The target was a stress-response A/B barrel domain-containing protein from Pseudomonadota, with the sequence: MFRHIVLTRFKPDVSEAQIAQLYDRLSALIDRHPGARGFLGGRSTSREQMERGFLHGFTIDFDDWTALQAYADDPDHRALSAELVESAIGGRDGLIVLDIEVPGQDDPAKP

The starting binder was a 120-residue nanobody: QVQLVESGGGVVQPGRSLRLSCAASGFTLSGRYVGWYRQAPGKQRELVASIFASSDTANYADSVKGRFTISRDNSKNTMYLQMNSLKPEDTAVYYCATLKDGPDDYSFYWGQGTQVTVSS

Predicted starting complex, target first:
Amino acid sequence: MFRHIVLTRFKPDVSEAQIAQLYDRLSALIDRHPGARGFLGGRSTSREQMERGFLHGFTIDFDDWTALQAYADDPDHRALSAELVESAIGGRDGLIVLDIEVPGQDDPAKP
Amino acid sequence: QVQLVESGGGVVQPGRSLRLSCAASGFTLSGRYVGWYRQAPGKQRELVASIFASSDTANYADSVKGRFTISRDNSKNTMYLQMNSLKPEDTAVYYCATLKDGPDDYSFYWGQGTQVTVSS
Repeated sequence: MFRHIVLTRFKPDVSEAQIAQLYDRLSALIDRHPGARGFLGGRSTSREQMERGFLHGFTIDFDDWTALQAYADDPDHRALSAELVESAIGGRDGLIVLDIEVPGQDDPAKP
Repeated sequence: QVQLVESGGGVVQPGRSLRLSCAASGFTLSGRYVGWYRQAPGKQRELVASIFASSDTANYADSVKGRFTISRDNSKNTMYLQMNSLKPEDTAVYYCATLKDGPDDYSFYWGQGTQVTVSS
């Protein structure tokens, strides 16, 4: 499983309502993608204040690389990503994107 | 040469209707993500309505749901925004947009914009 993590440094004039609408459309898009789940998006509430301006983030979990690729190739994902880039300070420079491999289902009991 | 040209803007009274058109040249709108965006003075450009490429599903900003309808006519390579029950809050420059070509290009082609002013 891969956890897709996106952190965004939004332009100051982009409202929280605009960001929430974008997240709602992203959530609706992944509902149509087999092997994609767990959309969570929100504003940082970190008390450490180490966001360096990246005050928003979202995550999506993908079952495998095939599921992530299907999402990445979806023209509607590309359109929502273009909107995200347009809303970010410095365009693509206002995004941090990580794909973290999460240990598989055969991970044994902790003890 | 790729161009998007908006038309149909104007000054209207609250409660009236306008239809915006966006003519595309140099490329085909068929099967592409298309959207209408607007920018009010002192604000960032925001989504008004869009059509997803894969599902032909229309999406609307909450502030325009039930009042605005996005559509496209592939035979004329044109998309439209029907704006009913216009309010002063709808006053903005309206832009049409579609994705630039290429899987790694995360940017839009934009039109020049058309002004819509709703005032009594």

The site was largely helical. The nanobody's CDR2 loop met target Arg25, Arg32 and Asp76, its CDR3 lay along target Arg78 to Glu83 and reached Arg92, and its framework added further contacts. All structures described here, and all gains, losses and ties in binding, were computed rather than measured.

The first mutant changed aspartate 104 to glutamate in CDR3, where the aspartate made a backbone hydrogen bond with target Arg92. Incorporating this replacement was predicted to leave affinity about the same. The bond persisted, as might be expected of a backbone contact, and the starting design remained the current lead.

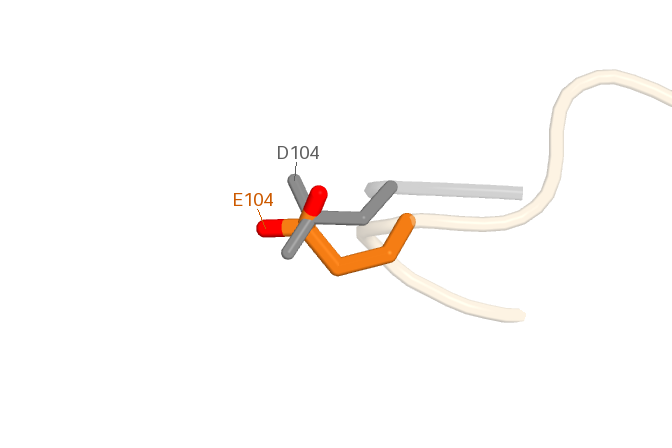
Aspartate 104 to glutamate, with the old side chain gray and the new one orange; target residues, blue in close-ups, were too distant to draw here. Here and below, any dashes link polar atoms that lie close in one sampled model; the text goes by what most predictions agree on, which may be fewer bonds.

Aspartate 104 to proline was paired with phenylalanine 108 to serine, also in CDR3. The aspartate bonded to target Arg92, while the phenylalanine rested on target Ala79, Ala82 and Glu83. This mutant was modelled as a far worse binder than the current lead. It could not be placed reliably on the target. Loss of aromatic packing, a backbone constrained by proline, or both may have been responsible.

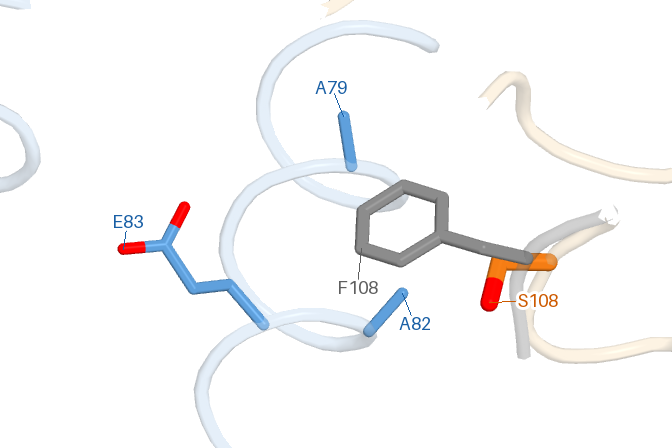
Phenylalanine 108 to serine, overlaid on the earlier pose beside target Ala79, Ala82 and Glu83.

In CDR2, alanine 53 to methionine enlarged a residue that lay against target Pro75 and made a backbone hydrogen bond with Asp76. The prediction was weaker binding. No dependable binding geometry emerged, possibly because there was too little room for the longer side chain.

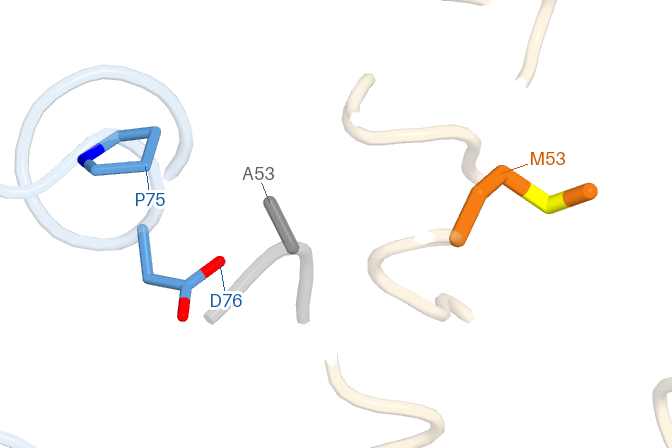
Alanine 53 to methionine, overlaid on the earlier pose beside target Pro75 and Asp76.

The next mutant combined phenylalanine 52 to leucine with aspartate 104 to alanine. The CDR2 phenylalanine touched target Asp76 and Leu80, and the aspartate bonded to target Arg92. Together the replacements had little computed effect on affinity, and neither was kept. Leu52 retained only target Asp76, and Ala104 merely grazed the target. New contacts from binder Leu99, Lys100 and Trp110, to target Pro75, Arg78 and Glu86 respectively, may have compensated.

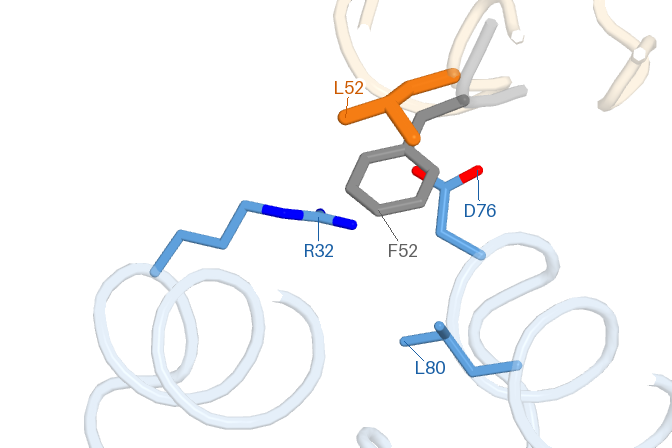
Phenylalanine 52 to leucine, with target Arg32, Asp76 and Leu80.

Serine 54 to threonine and serine 55 to aspartate altered adjacent CDR2 positions. Ser54 hydrogen-bonded to target Arg32 and Asp76, which Ser55 only brushed. The mutant was a better predicted binder and became the current lead. Thr54 preserved the hydrogen bonds and added packing against target Pro75, while Asp55 formed a salt bridge with target Arg32. Either the extra methyl group or the complementary charge could have helped.

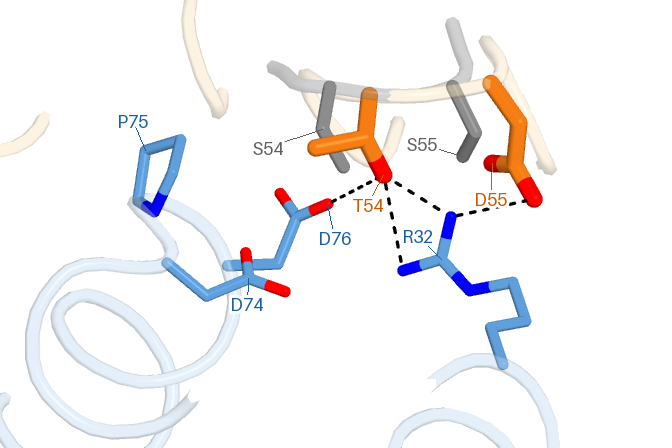
Serine 54 to threonine and serine 55 to aspartate, with target Arg32, Pro75 and Asp76.

Serine 50 to methionine changed a CDR2 residue in marginal contact with target Arg25. In the model, this mutant bound far more weakly. Its position on the target was uncertain, but the result suggested that even a residue making little contact could lack room to grow.

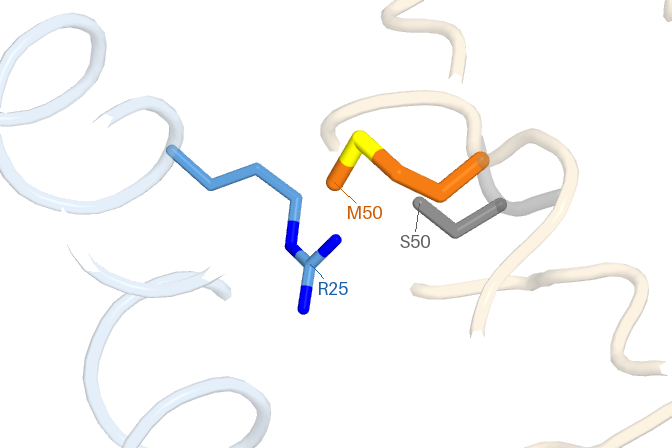
Serine 50 to methionine, with target Arg25.

Asparagine 59 to serine shortened a CDR2 side chain lying against target Arg25. The replacement was expected to make little difference to affinity and was not retained. Serine still reached the arginine, which probably explained the tolerance, although binder Gln44 lost touch with target Val14.

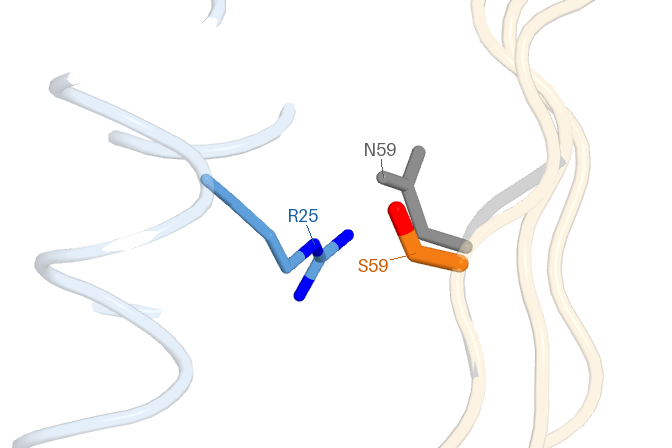
Asparagine 59 to serine, with target Arg25.

Proline 103 to glutamate and aspartate 105 to tryptophan changed two CDR3 residues that skimmed target Arg78. Compared with the current lead, this was a worse predicted binder. Trp105 settled against the arginine, but Glu103 found no stable partner. Binder Gly102 also lost its backbone hydrogen bond to target Arg78, and binder Asn59 its contact with target Arg25, losses that perhaps outweighed the new packing.

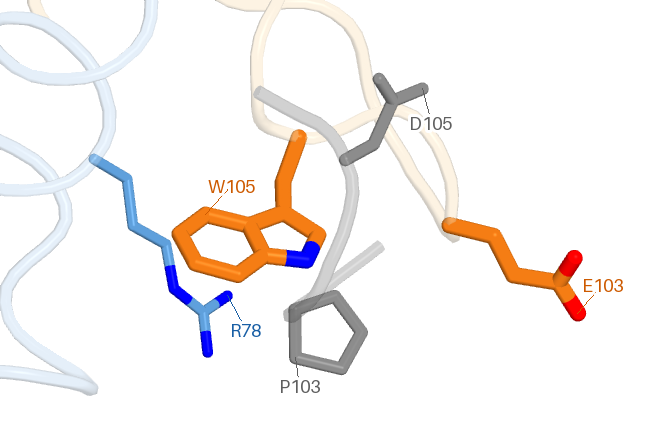
Proline 103 to glutamate and aspartate 105 to tryptophan, with target Arg78.

Aspartate 55 to glutamine came with phenylalanine 108 to methionine. The aspartate paired with target Arg32, and the ring covered target Ala79, Ala82 and Glu83. Computed binding fell sharply. No trustworthy arrangement of the complex was found, and the cost of removing the charge could not be separated from that of removing the ring.

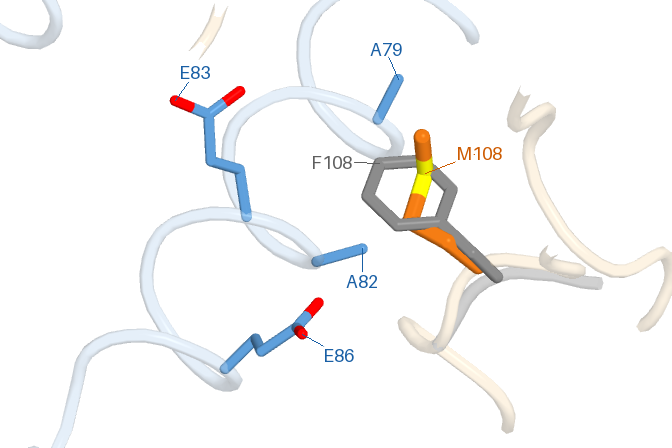
Phenylalanine 108 to methionine, with target Ala79, Ala82, Glu83 and Glu86.

Alanine 53 to lysine put a positive charge where the alanine met target Pro75 and Asp76. Incorporating it was predicted to reduce affinity greatly. The mutant had no well-defined placement. As with methionine, bulk was a plausible cause, and the nearby acid apparently offered no rescue.

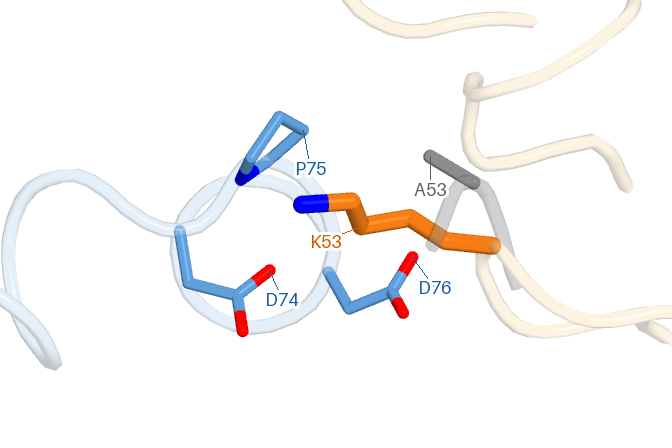
Alanine 53 to lysine, with target Asp74, Pro75 and Asp76.

Phenylalanine 52 to arginine replaced the ring that touched target Asp76 and Leu80. The mutant was modelled as a much poorer binder than the current lead. Its contacts could not be assigned with confidence. Since leucine had been tolerated in a double mutant, the likely difficulty was burying a charge on a partly nonpolar surface flanked by target arginines.

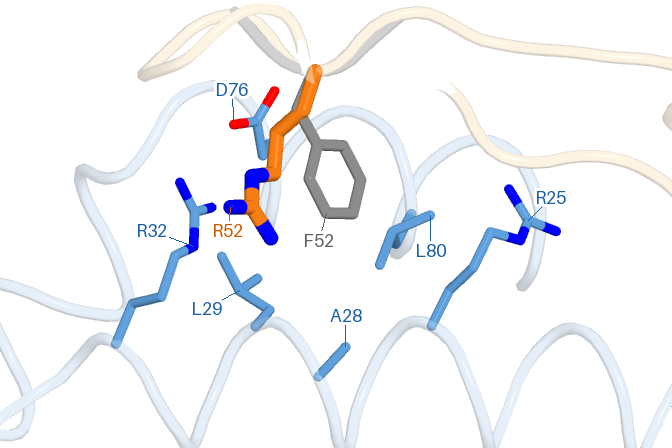
Phenylalanine 52 to arginine, overlaid on the earlier pose among target Arg25, Leu29, Arg32, Asp76 and Leu80.

Aspartate 105 to tryptophan was then made alone, at the position that lightly touched target Arg78. The prediction was that it bound less well. Tryptophan again lay against the arginine, and binder Phe52 gained contact with target Arg32. These added contacts did not explain the decline, but the replacement was unfavorable even without a change at position 103.

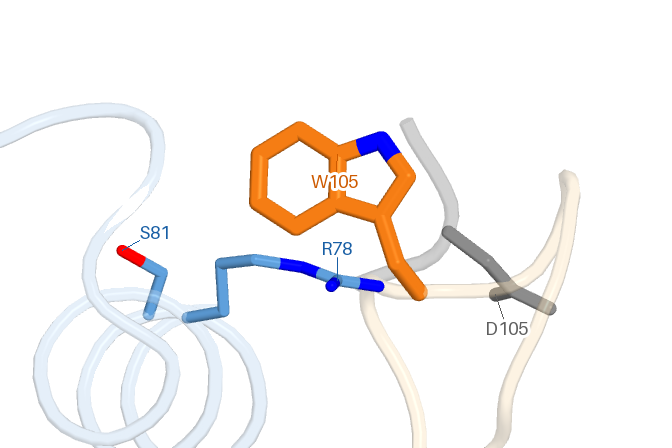
Aspartate 105 to tryptophan, with target Arg78 and Ser81.

Alanine 58 to lysine in CDR2 was combined with proline 103 to lysine. The alanine had no persistent target contact, and the proline only grazed target Arg78. The pair raised the computed affinity, and both entered the current lead. Neither lysine engaged the target more than its predecessor, and binder Asp55 now sat near the like charge of target Asp76, so the contacts left the gain unexplained.

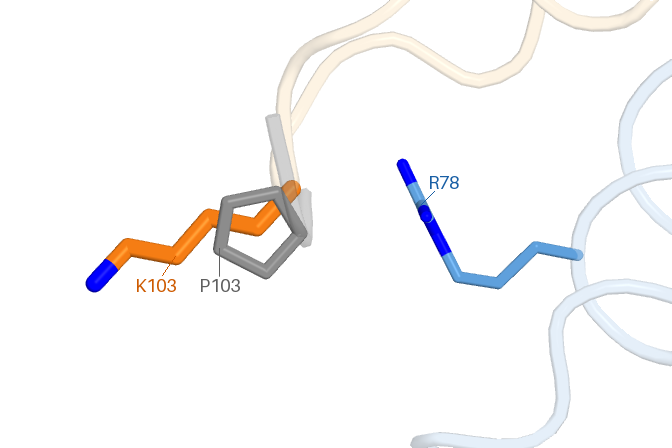
Proline 103 to lysine, with target Arg78.

Asparagine 59 to arginine lengthened the residue resting on target Arg25. This mutant was a better predicted binder than the current lead and took its place. Arg59 kept that contact and formed a salt bridge with target Asp24, a likely source of the gain that serine could not have supplied. Elsewhere, binder Tyr60 gained a backbone hydrogen bond to target Gln21, binder Thr54 lost one to target Asp76, and binder Phe52 exchanged target Leu80 for Ala28.

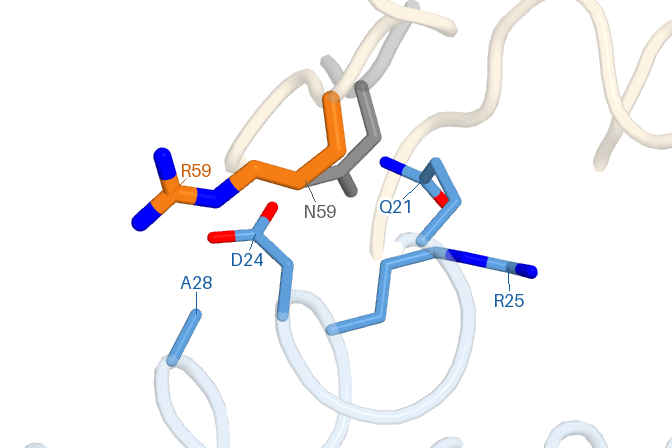
Asparagine 59 to arginine, with target Gln21, Asp24, Arg25 and Ala28.

Phenylalanine 52 to valine trimmed a side chain that now contacted target Arg25, Ala28, Leu29 and Asp76. Modelled binding was far weaker, and no reliable complex was obtained. Valine, shorter than leucine and branched nearer the backbone, probably could not span this patch.

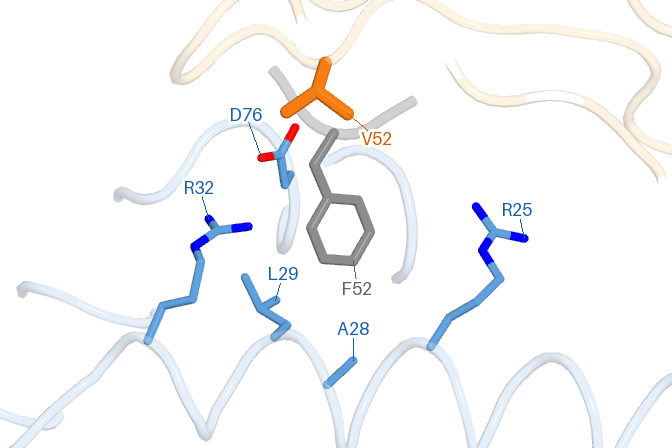
Phenylalanine 52 to valine, with target Arg25, Ala28, Leu29, Arg32 and Asp76.

Alanine 53 to lysine was repeated in the current lead, where alanine still met target Pro75 and Asp76. The replacement again cut predicted affinity severely. This time lysine preserved the local contacts, but binder Tyr33 traded target Arg25 and Leu80 for a hydrogen bond to Glu83, and binder Arg45 lost its backbone bond to target Gln18. Accommodating the larger residue seemed to disturb the wider interface.

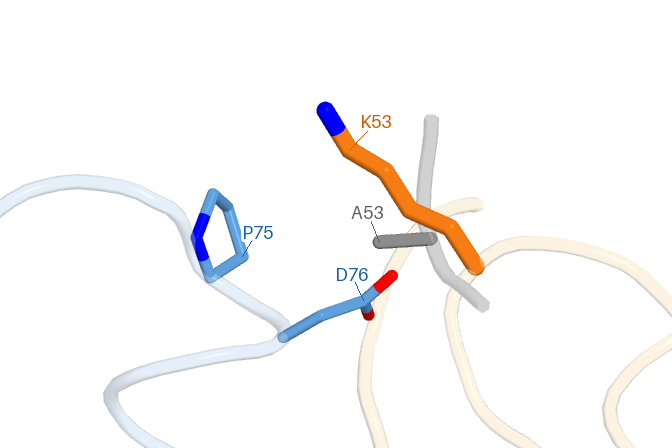
Alanine 53 to lysine, with target Pro75 and Asp76.

In CDR3, leucine 99 to tyrosine changed a residue lying on target Arg78 and Ala79. The mutant was computed to be a better binder and became the current lead. Tyrosine extended the packing to target Ala82, and binder Asp101 gained a salt bridge with target Arg78. Binder Thr54 recovered its backbone bond to target Asp76, though binder Ala53 left target Pro75. Broader coverage of the helix and the new ion pair probably both contributed.

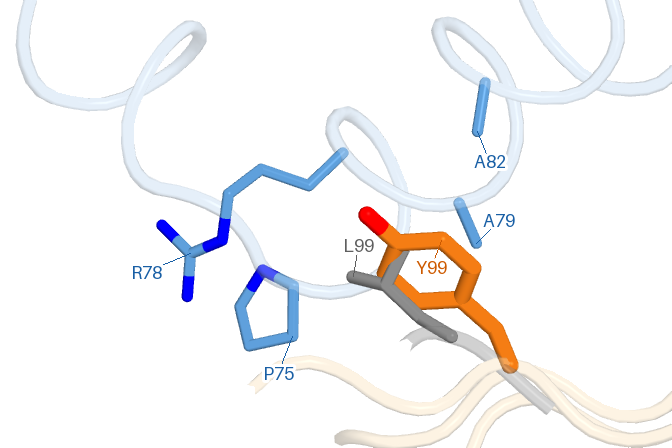
Leucine 99 to tyrosine, with target Pro75, Arg78, Ala79 and Ala82.

Alanine 53 to valine was paired with phenylalanine 108 to threonine. The alanine made a backbone hydrogen bond with target Asp76, and the phenylalanine touched target Ala79 and Glu83. This mutant was predicted to bind far worse. Its placement was unresolved, and either crowding at 53 or lost packing at 108 could have accounted for the result.

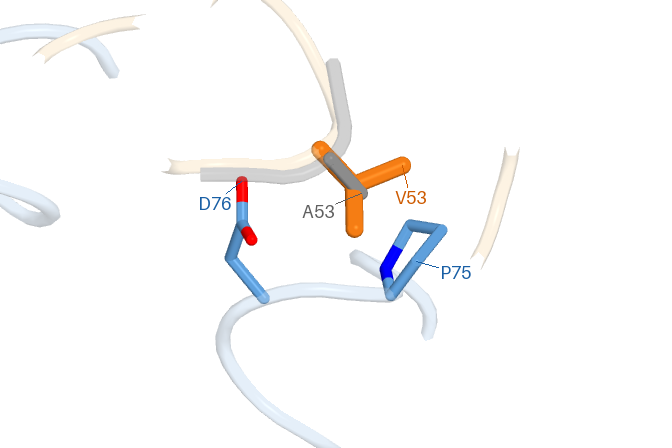
Alanine 53 to valine, with target Pro75 and Asp76.

The best design overall therefore carried Thr54, Asp55, Lys58, Arg59, Tyr99 and Lys103. It had a confidently modelled interface and was predicted to bind far better than the starting nanobody. Its sequence was: QVQLVESGGGVVQPGRSLRLSCAASGFTLSGRYVGWYRQAPGKQRELVASIFATDDTKRYADSVKGRFTISRDNSKNTMYLQMNSLKPEDTAVYYCATYKDGKDDYSFYWGQGTQVTVSS

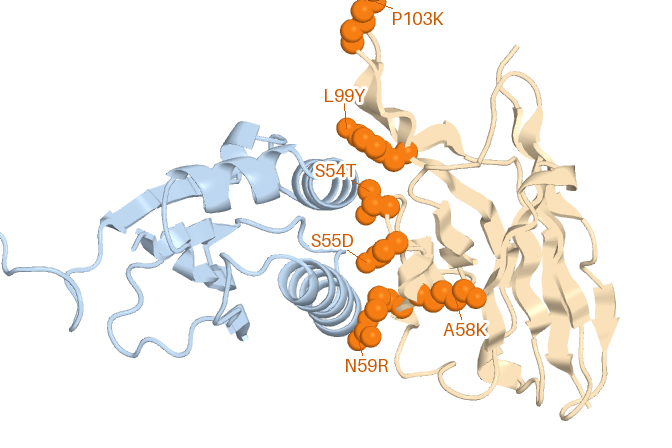
The final complex, with the target pale blue, the binder pale orange and side chains differing from the start as orange spheres.

The predictions favored a binder that covered the target's helices with aromatic rings and paired with the surrounding charges. Binder Phe52 lay over target Ala28 and Leu29, and binder Tyr33, Tyr99 and Phe108 gathered around target Ala79. An acid at binder position 55 met target Arg32, a long basic side chain at 59 met target Asp24, and an acid at 101 met target Arg78. A small hydroxyl-bearing residue at 54 bonded to target Arg32 and Asp76, while framework Tyr37 bonded to target Glu83. Lysines at 58 and 103 were favored as a pair, for no evident structural reason.

The predictions argued against enlarging binder Ser50 or Ala53, against arginine or valine at 52, and against tryptophan at 105. Every mutant lacking Phe108 also fared far worse, although each carried a second replacement, so retaining that ring was the cautious choice.